# Shaping a Minibinder for a Panacea Domain

A loop-borne tryptophan stands out in this binding site, among tyrosines, lysines and greasy helical side chains. The target is an antitoxin SocA-like Panacea domain-containing protein from Bacteroidota, possibly just one domain of it, and the binder is a helical, 69-residue miniprotein.

Target sequence: MYNCFDIAKYFVELAQKENKGVDPMKLLKLTYIAQGYYLAFFNKSLFSNQIQAWKYGPVIPELYYVIKPFGYHNVNPVVLDLHAKNKLSEEDKKFLQALWNKYKNVSGISLSELTHEKNTPWDKVFKPNFNNINIDESIIKEYYKNKIAS

Starting binder: GDLEIMKEITDFLEKETDKDARFKMMQILLEEALKSPEGKAYLKIYVKKQVLASQSEESDEEFFKSYYN

Predicted structure:
């Protein structure tokens, strides 16, 4: 339905409303977390892009390569706007706003640590000698359903 | 439009290795691209080239390590 750039762009816009920026690490992990909670709440994908288990945690490769050039600097949303294709519904905007409020003060490093802890979707799939393994949406959905229930 | 300025910036970016200098010039490139449809089209082509050129395990390792050190 959406692509990951539709989602990432909105997070940067929410940050800008508060005079904040978002670095690539935080944006990558927050966009991943949004997919997880959306699968749990609505039993469907928020975006269609693949999510893979990499050495440093879950990655959305299509998003990563576009924002990688910013290094540790804040992402300029112009590059996201080039790839964003779909308008978000008002209901989905409210969902993303709620996630932003929950995580806006959490660093990209902290989000990275949270997303590759023991028993996370990443941990269930990752094998050191087999980089770029797709993380099945069912595993992500089950994990985030349990997080909501606790 | 001002595609000559954008070309000068992208030529600079291809040679510059300092991440802070690259970031500053990238910001100027993006601002210039927004001034015209031709600038946006140029930027789309440039970003596609950068995505393809940046796909290597060494640069991925450097990217992630930069947050921890």
């Amino acid at each position: 339905m959406y692509n990951c750039f539709d989602i990432a762009k909105y997070f940067v816009e929410l940050a800008q409303k508060e005079n904040k920026g978002v670095d690539p690490m935080k944006l990558l992990k927050l966009t991943y977390i949004a997919q997880g909670y959306y699968l749990a709440f609505f039993n469907k994908s928020l975006f269609s892009n693949q999510i893979q288990a990499w050495k440093y945690g879950p990655v959305i490769p299509e998003l990563y390569y576009v924002i990688k050039p910013f290094g540790y600097h804040n992402v300029n949303p112009v590059v996201l706007d080039l790839h964003a294709k779909n308008k978000l519904s008002e209901e989905d905007k409210k969902f993303l706003q709620a996630l932003w409020n929950k995580y806006k003060n959490v660093s990209g490093i902290s989000l990275s640590e949270l997303t590759h802890e023991k028993n996370t979707p990443w941990d269930k799939v990752f094998k050191p000698n087999f980089n770029n393994i797709n993380i099945d949406e069912s595993i992500i959905k089950e994990y985030y359903k349990n997080k909501i229930a606790s | 439009g001002d595609l000559e300025i954008m070309k000068e910036i992208t030529d600079f970016l291809e040679k510059e290795t300092d991440k802070d200098a690259r970031f500053k010039m990238m910001q100027i490139l993006l601002e210039e691209a927004l001034k015209s449809p031709e600038g946006k089209a140029y930027l789309k082509i440039y970003v596609k080239k950068q995505v393809l050129a940046s796909q290597s395990e060494e640069s991925d390792e450097e990217f992630f390590k930069s947050y921890y050190n």

Every structure and outcome here is a model's prediction, untested by experiment. Mutations are always in the binder. Each mutant is made from, and compared with, the incumbent, meaning the best design so far.

## 1. D60M/E61M/F63L/F64Y

Problem: Does D60M/E61M/F63L/F64Y leave binding intact?

Solution: No, predicted binding is severely impaired, and no reliable pose emerges. In the incumbent's fourth helix, D60 and E61 form salt bridges with target K68 and K55, which methionines cannot make. Binder F63 and F64 flank target Y64. With all four changed together, none can be singled out.

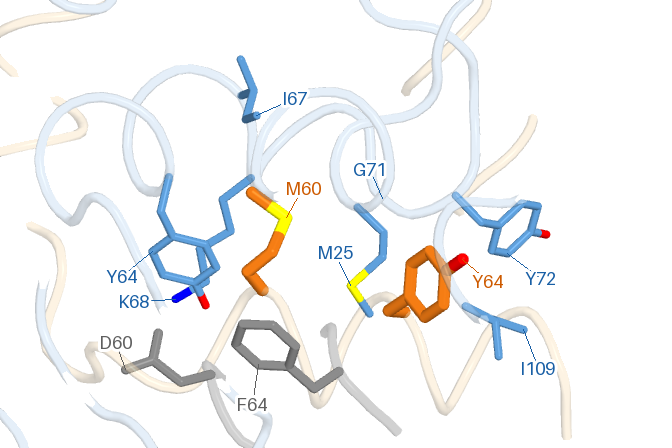
F64Y and D60M laid onto the earlier pose near target M25, Y64 and K68, with old side chains gray, new ones orange and target residues blue. The close-ups each come from a single predicted structure, whose polar contacts are dashed; the text goes by what most predictions agree on, which may be fewer bonds.

## 2. D20S/L30V

Problem: Evaluate D20S/L30V: better binder, worse binder, or equivalent?

Solution: A much worse binder in the model, which cannot place it confidently. On the incumbent's second helix, D20 hydrogen-bonds to target Y72 and H73, while L30 rests against target F70, N76, V78 and V79. The shorter replacements may fail to reach these partners.

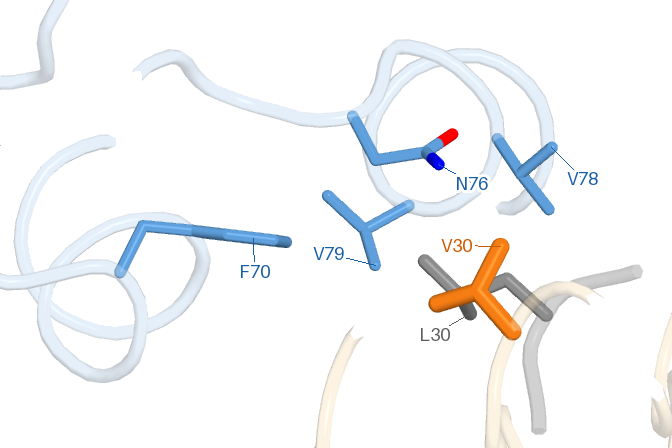
L30V beside target F70, N76, V78 and V79.

## 3. K19Y/D20Q/F23Y/K44R

Problem: What is your verdict on K19Y/D20Q/F23Y/K44R: help, hindrance, or neither?

Solution: A predicted hindrance. Binder Y19 gains contact with target H73 and N74, but Q20 loses the aspartate's hydrogen bonds. Binder Y23 leaves target F70 and H73 for N76 and P77, and R44 only grazes target L82. The new contacts apparently cannot repay the loss of the old.

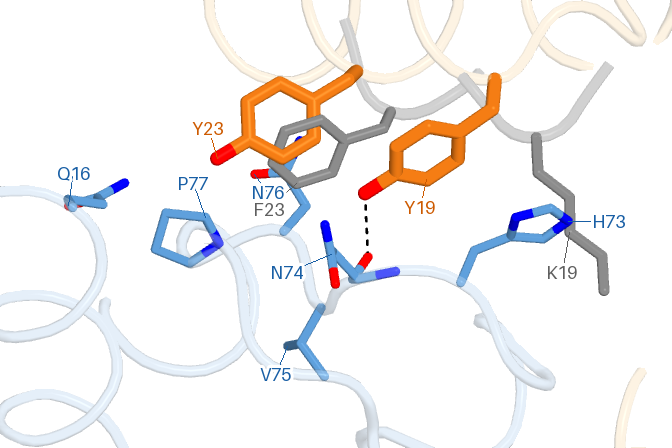
F23Y and K19Y near target H73, N74, N76 and P77, with the old binder laid onto the new pose.

## 4. F23Y/Q55K

Problem: Statement: F23Y/Q55K would impair recognition of the target. True?

Solution: Not true; recognition is predicted to improve. This time binder Y23 stays against target F70 and H73, and its hydroxyl allows a hydrogen bond to the target's N74 backbone. In the binder's loop, K55 lies against target Y65 as glutamine did. The added bond may help, though neither mutation is isolated. This mutant becomes the incumbent.

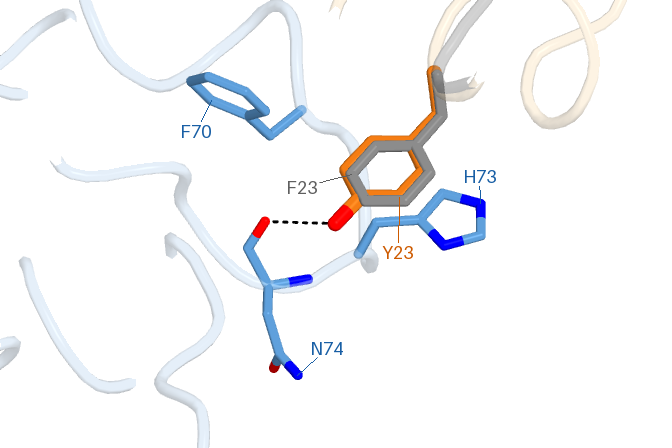
F23Y with target F70, H73 and N74.

## 5. L43A/E61S

Problem: If we make L43A/E61S, do we lose affinity?

Solution: Yes, computed affinity falls. On the binder's third helix, alanine scarcely reaches target L82, which L43 covered. Binder S61 keeps a hydrogen bond to target Y56 but loses the packing there and the salt bridge to target K55. Either truncation could be costly.

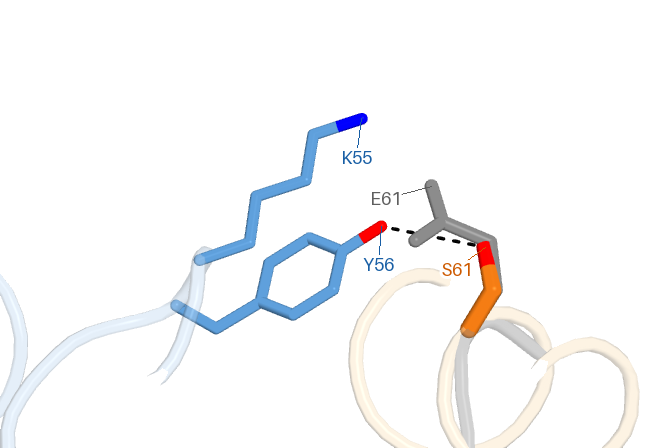
E61S beside target K55 and Y56.

## 6. L30H/V47I

Problem: Does L30H/V47I leave binding intact?

Solution: Yes, predicted binding is essentially untouched. Binder H30 keeps all of leucine's partners, suggesting that this partly polar patch accepts a histidine ring. The longer I47, on the third helix, reaches target V79 and H83 without evident net benefit. The incumbent stays.

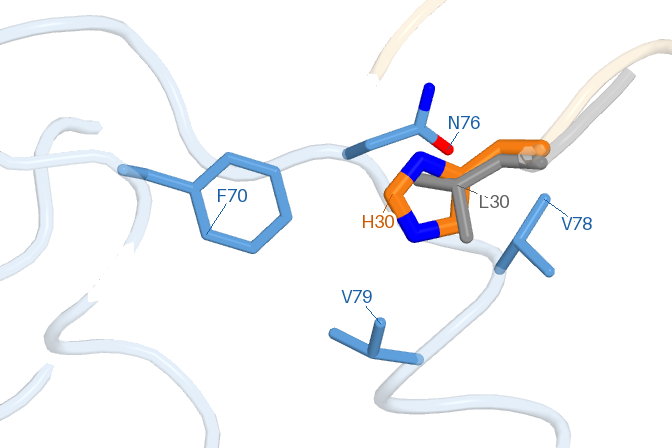
L30H against target F70, N76, V78 and V79.

## 7. Y23F/I28K/K55Q/F64W

Problem: Evaluate Y23F/I28K/K55Q/F64W: better, worse, or equivalent?

Solution: Far worse, by prediction. Two mutations undo mutant 4, removing the bond to target N74, and binder position 28 has no lasting target contact either way. Binder W64 reaches target L28, K29 and V59 but loses target W54, which phenylalanine touched. The larger ring may fit poorly despite touching more.

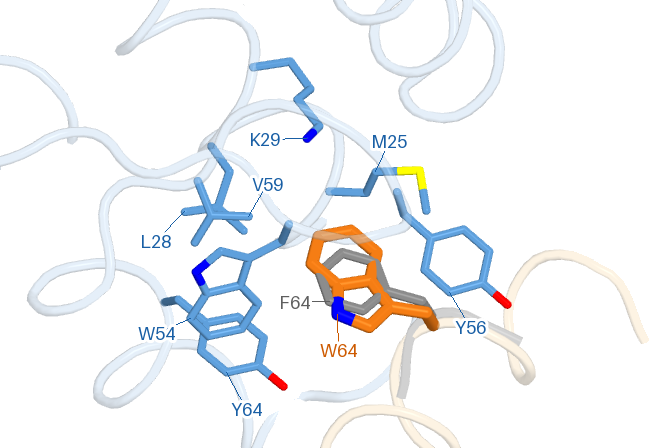
F64W among target M25, L28, K29, W54, Y56, V59 and Y64.

## 8. Y23V/D60S

Problem: Could you give your verdict on Y23V/D60S: help, hindrance, or neither?

Solution: A major hindrance in the model. Binder V23 still touches target F70 and H73 but cannot bond to N74. Binder S60 loses the salt bridge to target K68 and the hydrogen bond to target Y64. Binder E58 takes up K68, while S54 and S59 release it, so the substitute bridge seems insufficient.

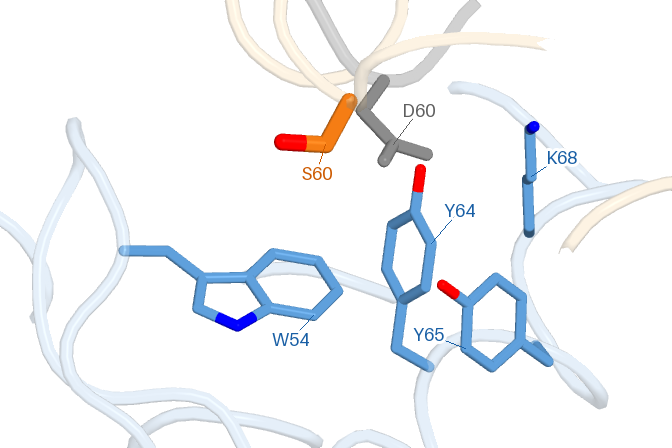
D60S near target W54, Y64, Y65 and K68.

## 9. K19I/L30H/E31A/V47I

Problem: Statement: K19I/L30H/E31A/V47I would impair recognition. True?

Solution: Not true; modelled recognition improves, and all four mutations enter the incumbent. Binder I19 replaces lysine against target Y72, H30 keeps most of leucine's contacts, and I47 meets target V66, V79 and H83. Binder Q50 gains a bond to the target's Y65 backbone.

Because L30H/V47I alone was neutral, K19I or E31A probably contributes, perhaps in combination with that pair. Isoleucine suits an aromatic face, and alanine, though away from the target, favors helices.

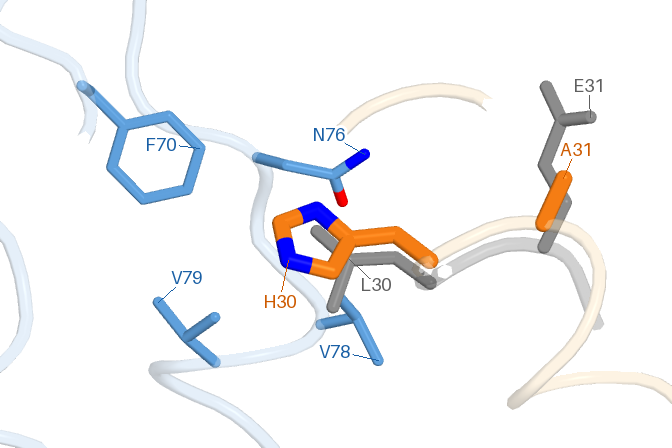
L30H and E31A, with target F70, N76, V78 and V79.

## 10. K40F/V51I/F64L/Y67W

Problem: If we make K40F/V51I/F64L/Y67W, do we lose affinity?

Solution: Yes, predicted affinity falls sharply, with no trustworthy pose. In the incumbent, K40 touches target L82, and V51 touches target Y65 and V66. Binder F64 sits among aromatic rings, while Y67 hydrogen-bonds to the target's M25 and G71 backbones. Reshaping these two rings is a plausible, unproven cause.

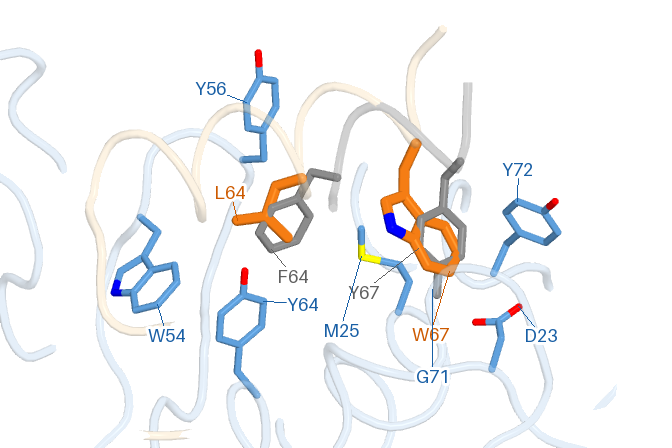
Y67W and F64L near target D23, M25, W54, Y56, G71 and Y72.

## 11. S66V/Y67E

Problem: Does S66V/Y67E leave binding intact?

Solution: No, it impairs predicted binding. Binder V66 loses serine's contact with target Y72. Binder E67 gives up tyrosine's backbone bonds and its packing on target D23, M25, G71, Y72 and I109. A carboxylate probably suits neither the greasy side chains nor the acidic D23 there.

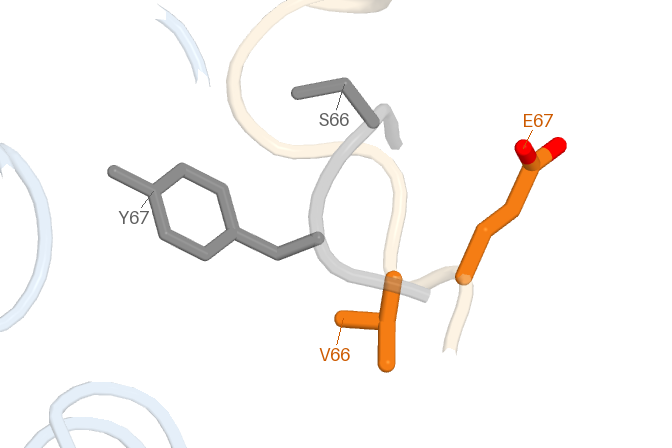
Y67E and S66V, with the old binder laid onto the new pose and no target residue close enough to draw.

## 12. I19R/Y67I

Problem: Evaluate I19R/Y67I: better, worse, or equivalent?

Solution: A far worse binder, as computed. Binder R19 still lies against target Y72. Binder I67 retains only target M25 and I109, and has no hydroxyl for the backbone bonds. Hydrophobicity alone seems inadequate here, although the arginine may share the blame.

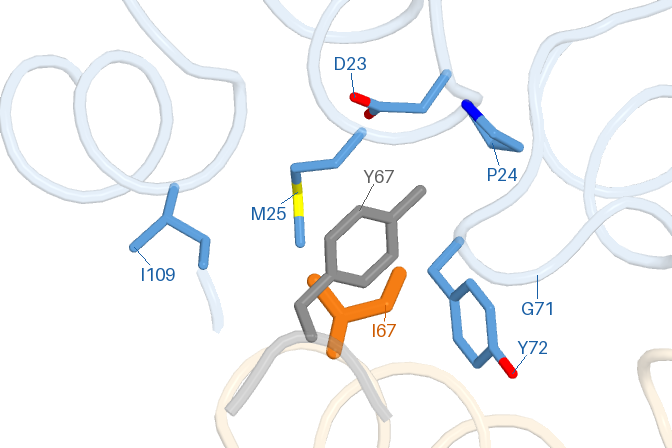
Y67I near target D23, M25, G71, Y72 and I109.

## 13. D20S/D60Y

Problem: Your verdict on D20S/D60Y: help, hindrance, or neither?

Solution: A large predicted hindrance. Binder S20 lets go of target Y72 and H73. Binder Y60 packs among target W54, Y56, V59 and Y64 but forfeits the bridge to K68. The pose shifts, and binder Y23 leaves target F70 and H73, suggesting that the aspartates help hold the binder in register.

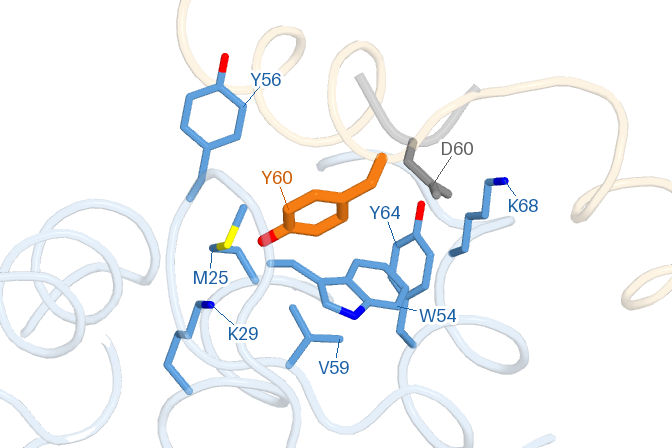
D60Y among target W54, Y56, V59, Y64 and K68.

## 14. E14D/K40L

Problem: Statement: E14D/K40L would impair recognition. True?

Solution: Not true; recognition is expected to improve, and this mutant takes over as incumbent. Position 14, on the binder's first helix, stays clear of the target. Binder L40 touches target L82, as lysine did. Leucine may be the more natural partner for leucine, but the unchanged contacts do not settle the cause.

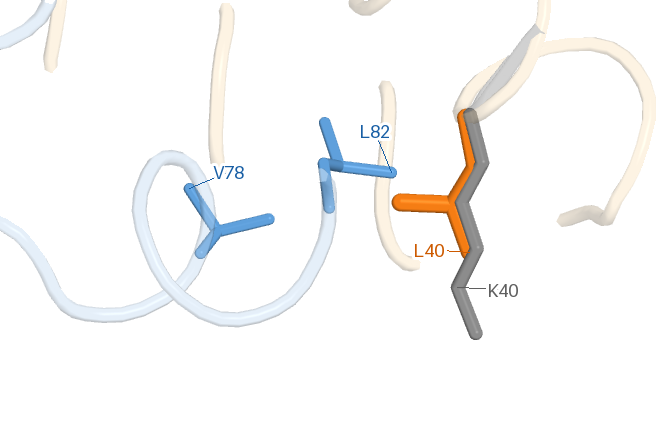
K40L beside target V78 and L82.

## 15. D20Q/I47N

Problem: If we make D20Q/I47N, do we lose affinity?

Solution: Yes, modelled affinity drops steeply. Binder Q20 keeps the bond to target H73 but loses Y72. Binder N47 hydrogen-bonds to target H83 yet abandons V66 and V79, and binder L40 and Q50 also lose contacts. A polar amide probably serves those valines poorly.

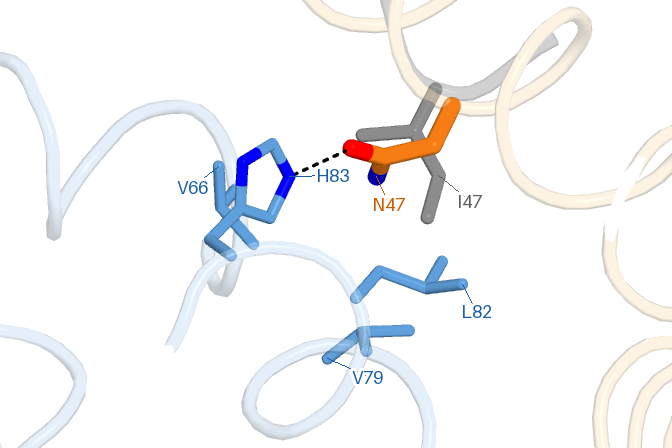
I47N near target V66, V79, L82 and H83.

## 16. I19L/Y67E

Problem: Does I19L/Y67E leave binding intact?

Solution: No, predicted binding suffers heavily. Binder L19 keeps target Y72 and adds G71, but E67 again holds none of tyrosine's contacts, and neighboring S66 loses target Y72. Since the change at 19 is conservative, losing the tyrosine is the likelier cause.

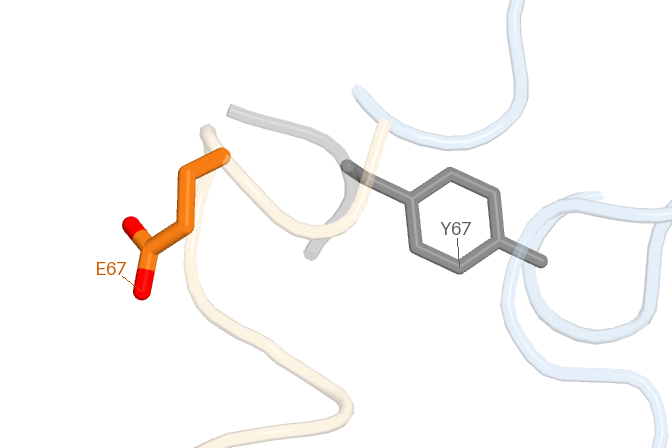
Y67E, with the old binder laid onto the new pose and no target residue near enough to draw.

## 17. K55M/S59P/F64L/Y68Q

Problem: Evaluate K55M/S59P/F64L/Y68Q: better, worse, or equivalent?

Solution: Much worse in the model. Binder M55 stays on target Y65, but P59 trades serine's bond to target K68 for contacts with target W54 and Y64. Binder L64 keeps only target Y56, Q68 leaves target I109, and D60 loses target Y64. The fourth helix appears less securely seated.

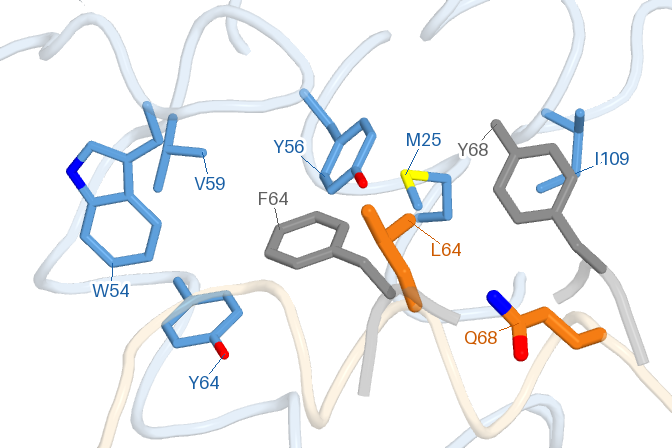
F64L and Y68Q near target M25, W54, Y56, Y64 and I109.

## 18. K44F/D60L

Problem: What is your verdict on K44F/D60L: help, hindrance, or neither?

Solution: A severe predicted hindrance, leaving the pose uncertain. The incumbent's K44 only brushes target L82, whereas D60 engages target W54, Y64 and K68. Leucine resembles aspartate in shape but offers neither charge nor hydrogen bonds, making D60L the stronger suspect.

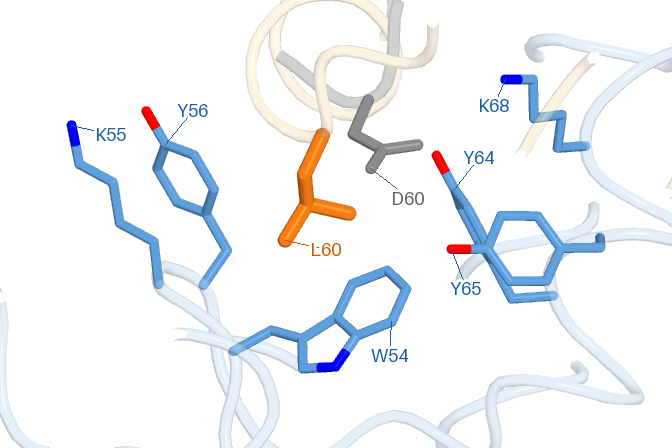
D60L near target W54, Y64 and K68.

## 19. H30A/K55A/E61Y/F64W

Problem: Statement: H30A/K55A/E61Y/F64W would impair recognition. True?

Solution: True, predicted recognition is greatly impaired. Binder A30 loses target F70 and hardly reaches N76 or V78, although A55 still touches target Y65. Binder Y61 loses glutamate's hold on target K55 and Y56, and W64 again misses target W54. These losses may add up.

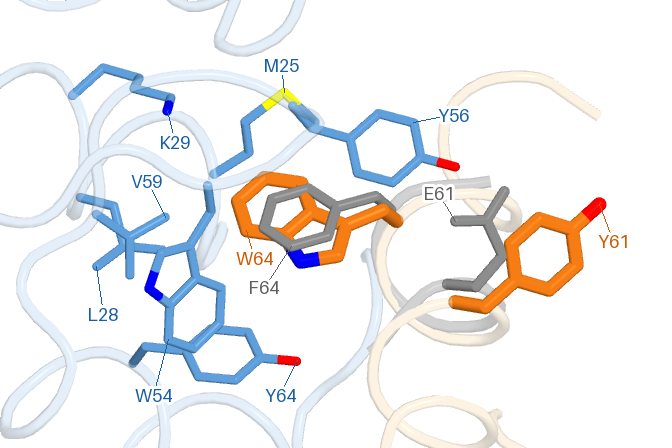
F64W and E61Y near target M25, W54, Y56, V59 and Y64.

## What this target wants

The best design overall is mutant 14, carrying E14D/K19I/F23Y/L30H/E31A/K40L/V47I/Q55K. It is predicted to be far better than the start, with a confidently modelled interface.

Final binder: GDLEIMKEITDFLDKETDIDARYKMMQILHAEALKSPEGLAYLKIYIKKQVLASKSEESDEEFFKSYYN

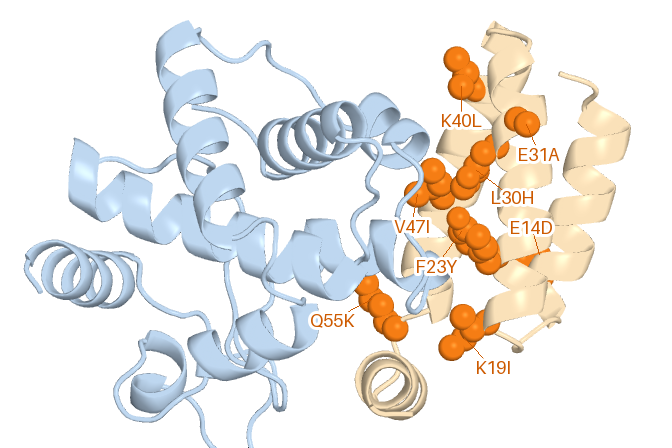
The final complex, with the target pale blue, the binder pale orange and side chains that differ from the start as orange spheres.

The predictions favor preserving the binder's fourth helix. They favor acidic D60 and E61 opposite target K68 and K55, and phenylalanines at 63 and 64 around target Y64. At 67 they favor tyrosine, whose ring packs while its hydroxyl can bond to the target's backbone.

On the binder's second helix, they favor aspartate at 20 for target Y72 and H73, with isoleucine beside it at 19. Position 23 suits an aromatic ring against target F70 and H73, and position 30 accepts leucine or histidine. On the third helix, they favor aliphatic side chains at 40, 43, 47 and 51, covering target Y65, V66, V78, V79 and L82.

The predictions argue against neutralizing binder D20, D60 or E61, replacing F64 or Y67, shrinking positions 23, 30 or 43, and making 47 polar. Because mutations always come in groups, these preferences are inferred from recurring patterns and contacts. Throughout, new packing repeatedly fails to make up for lost salt bridges and hydrogen bonds.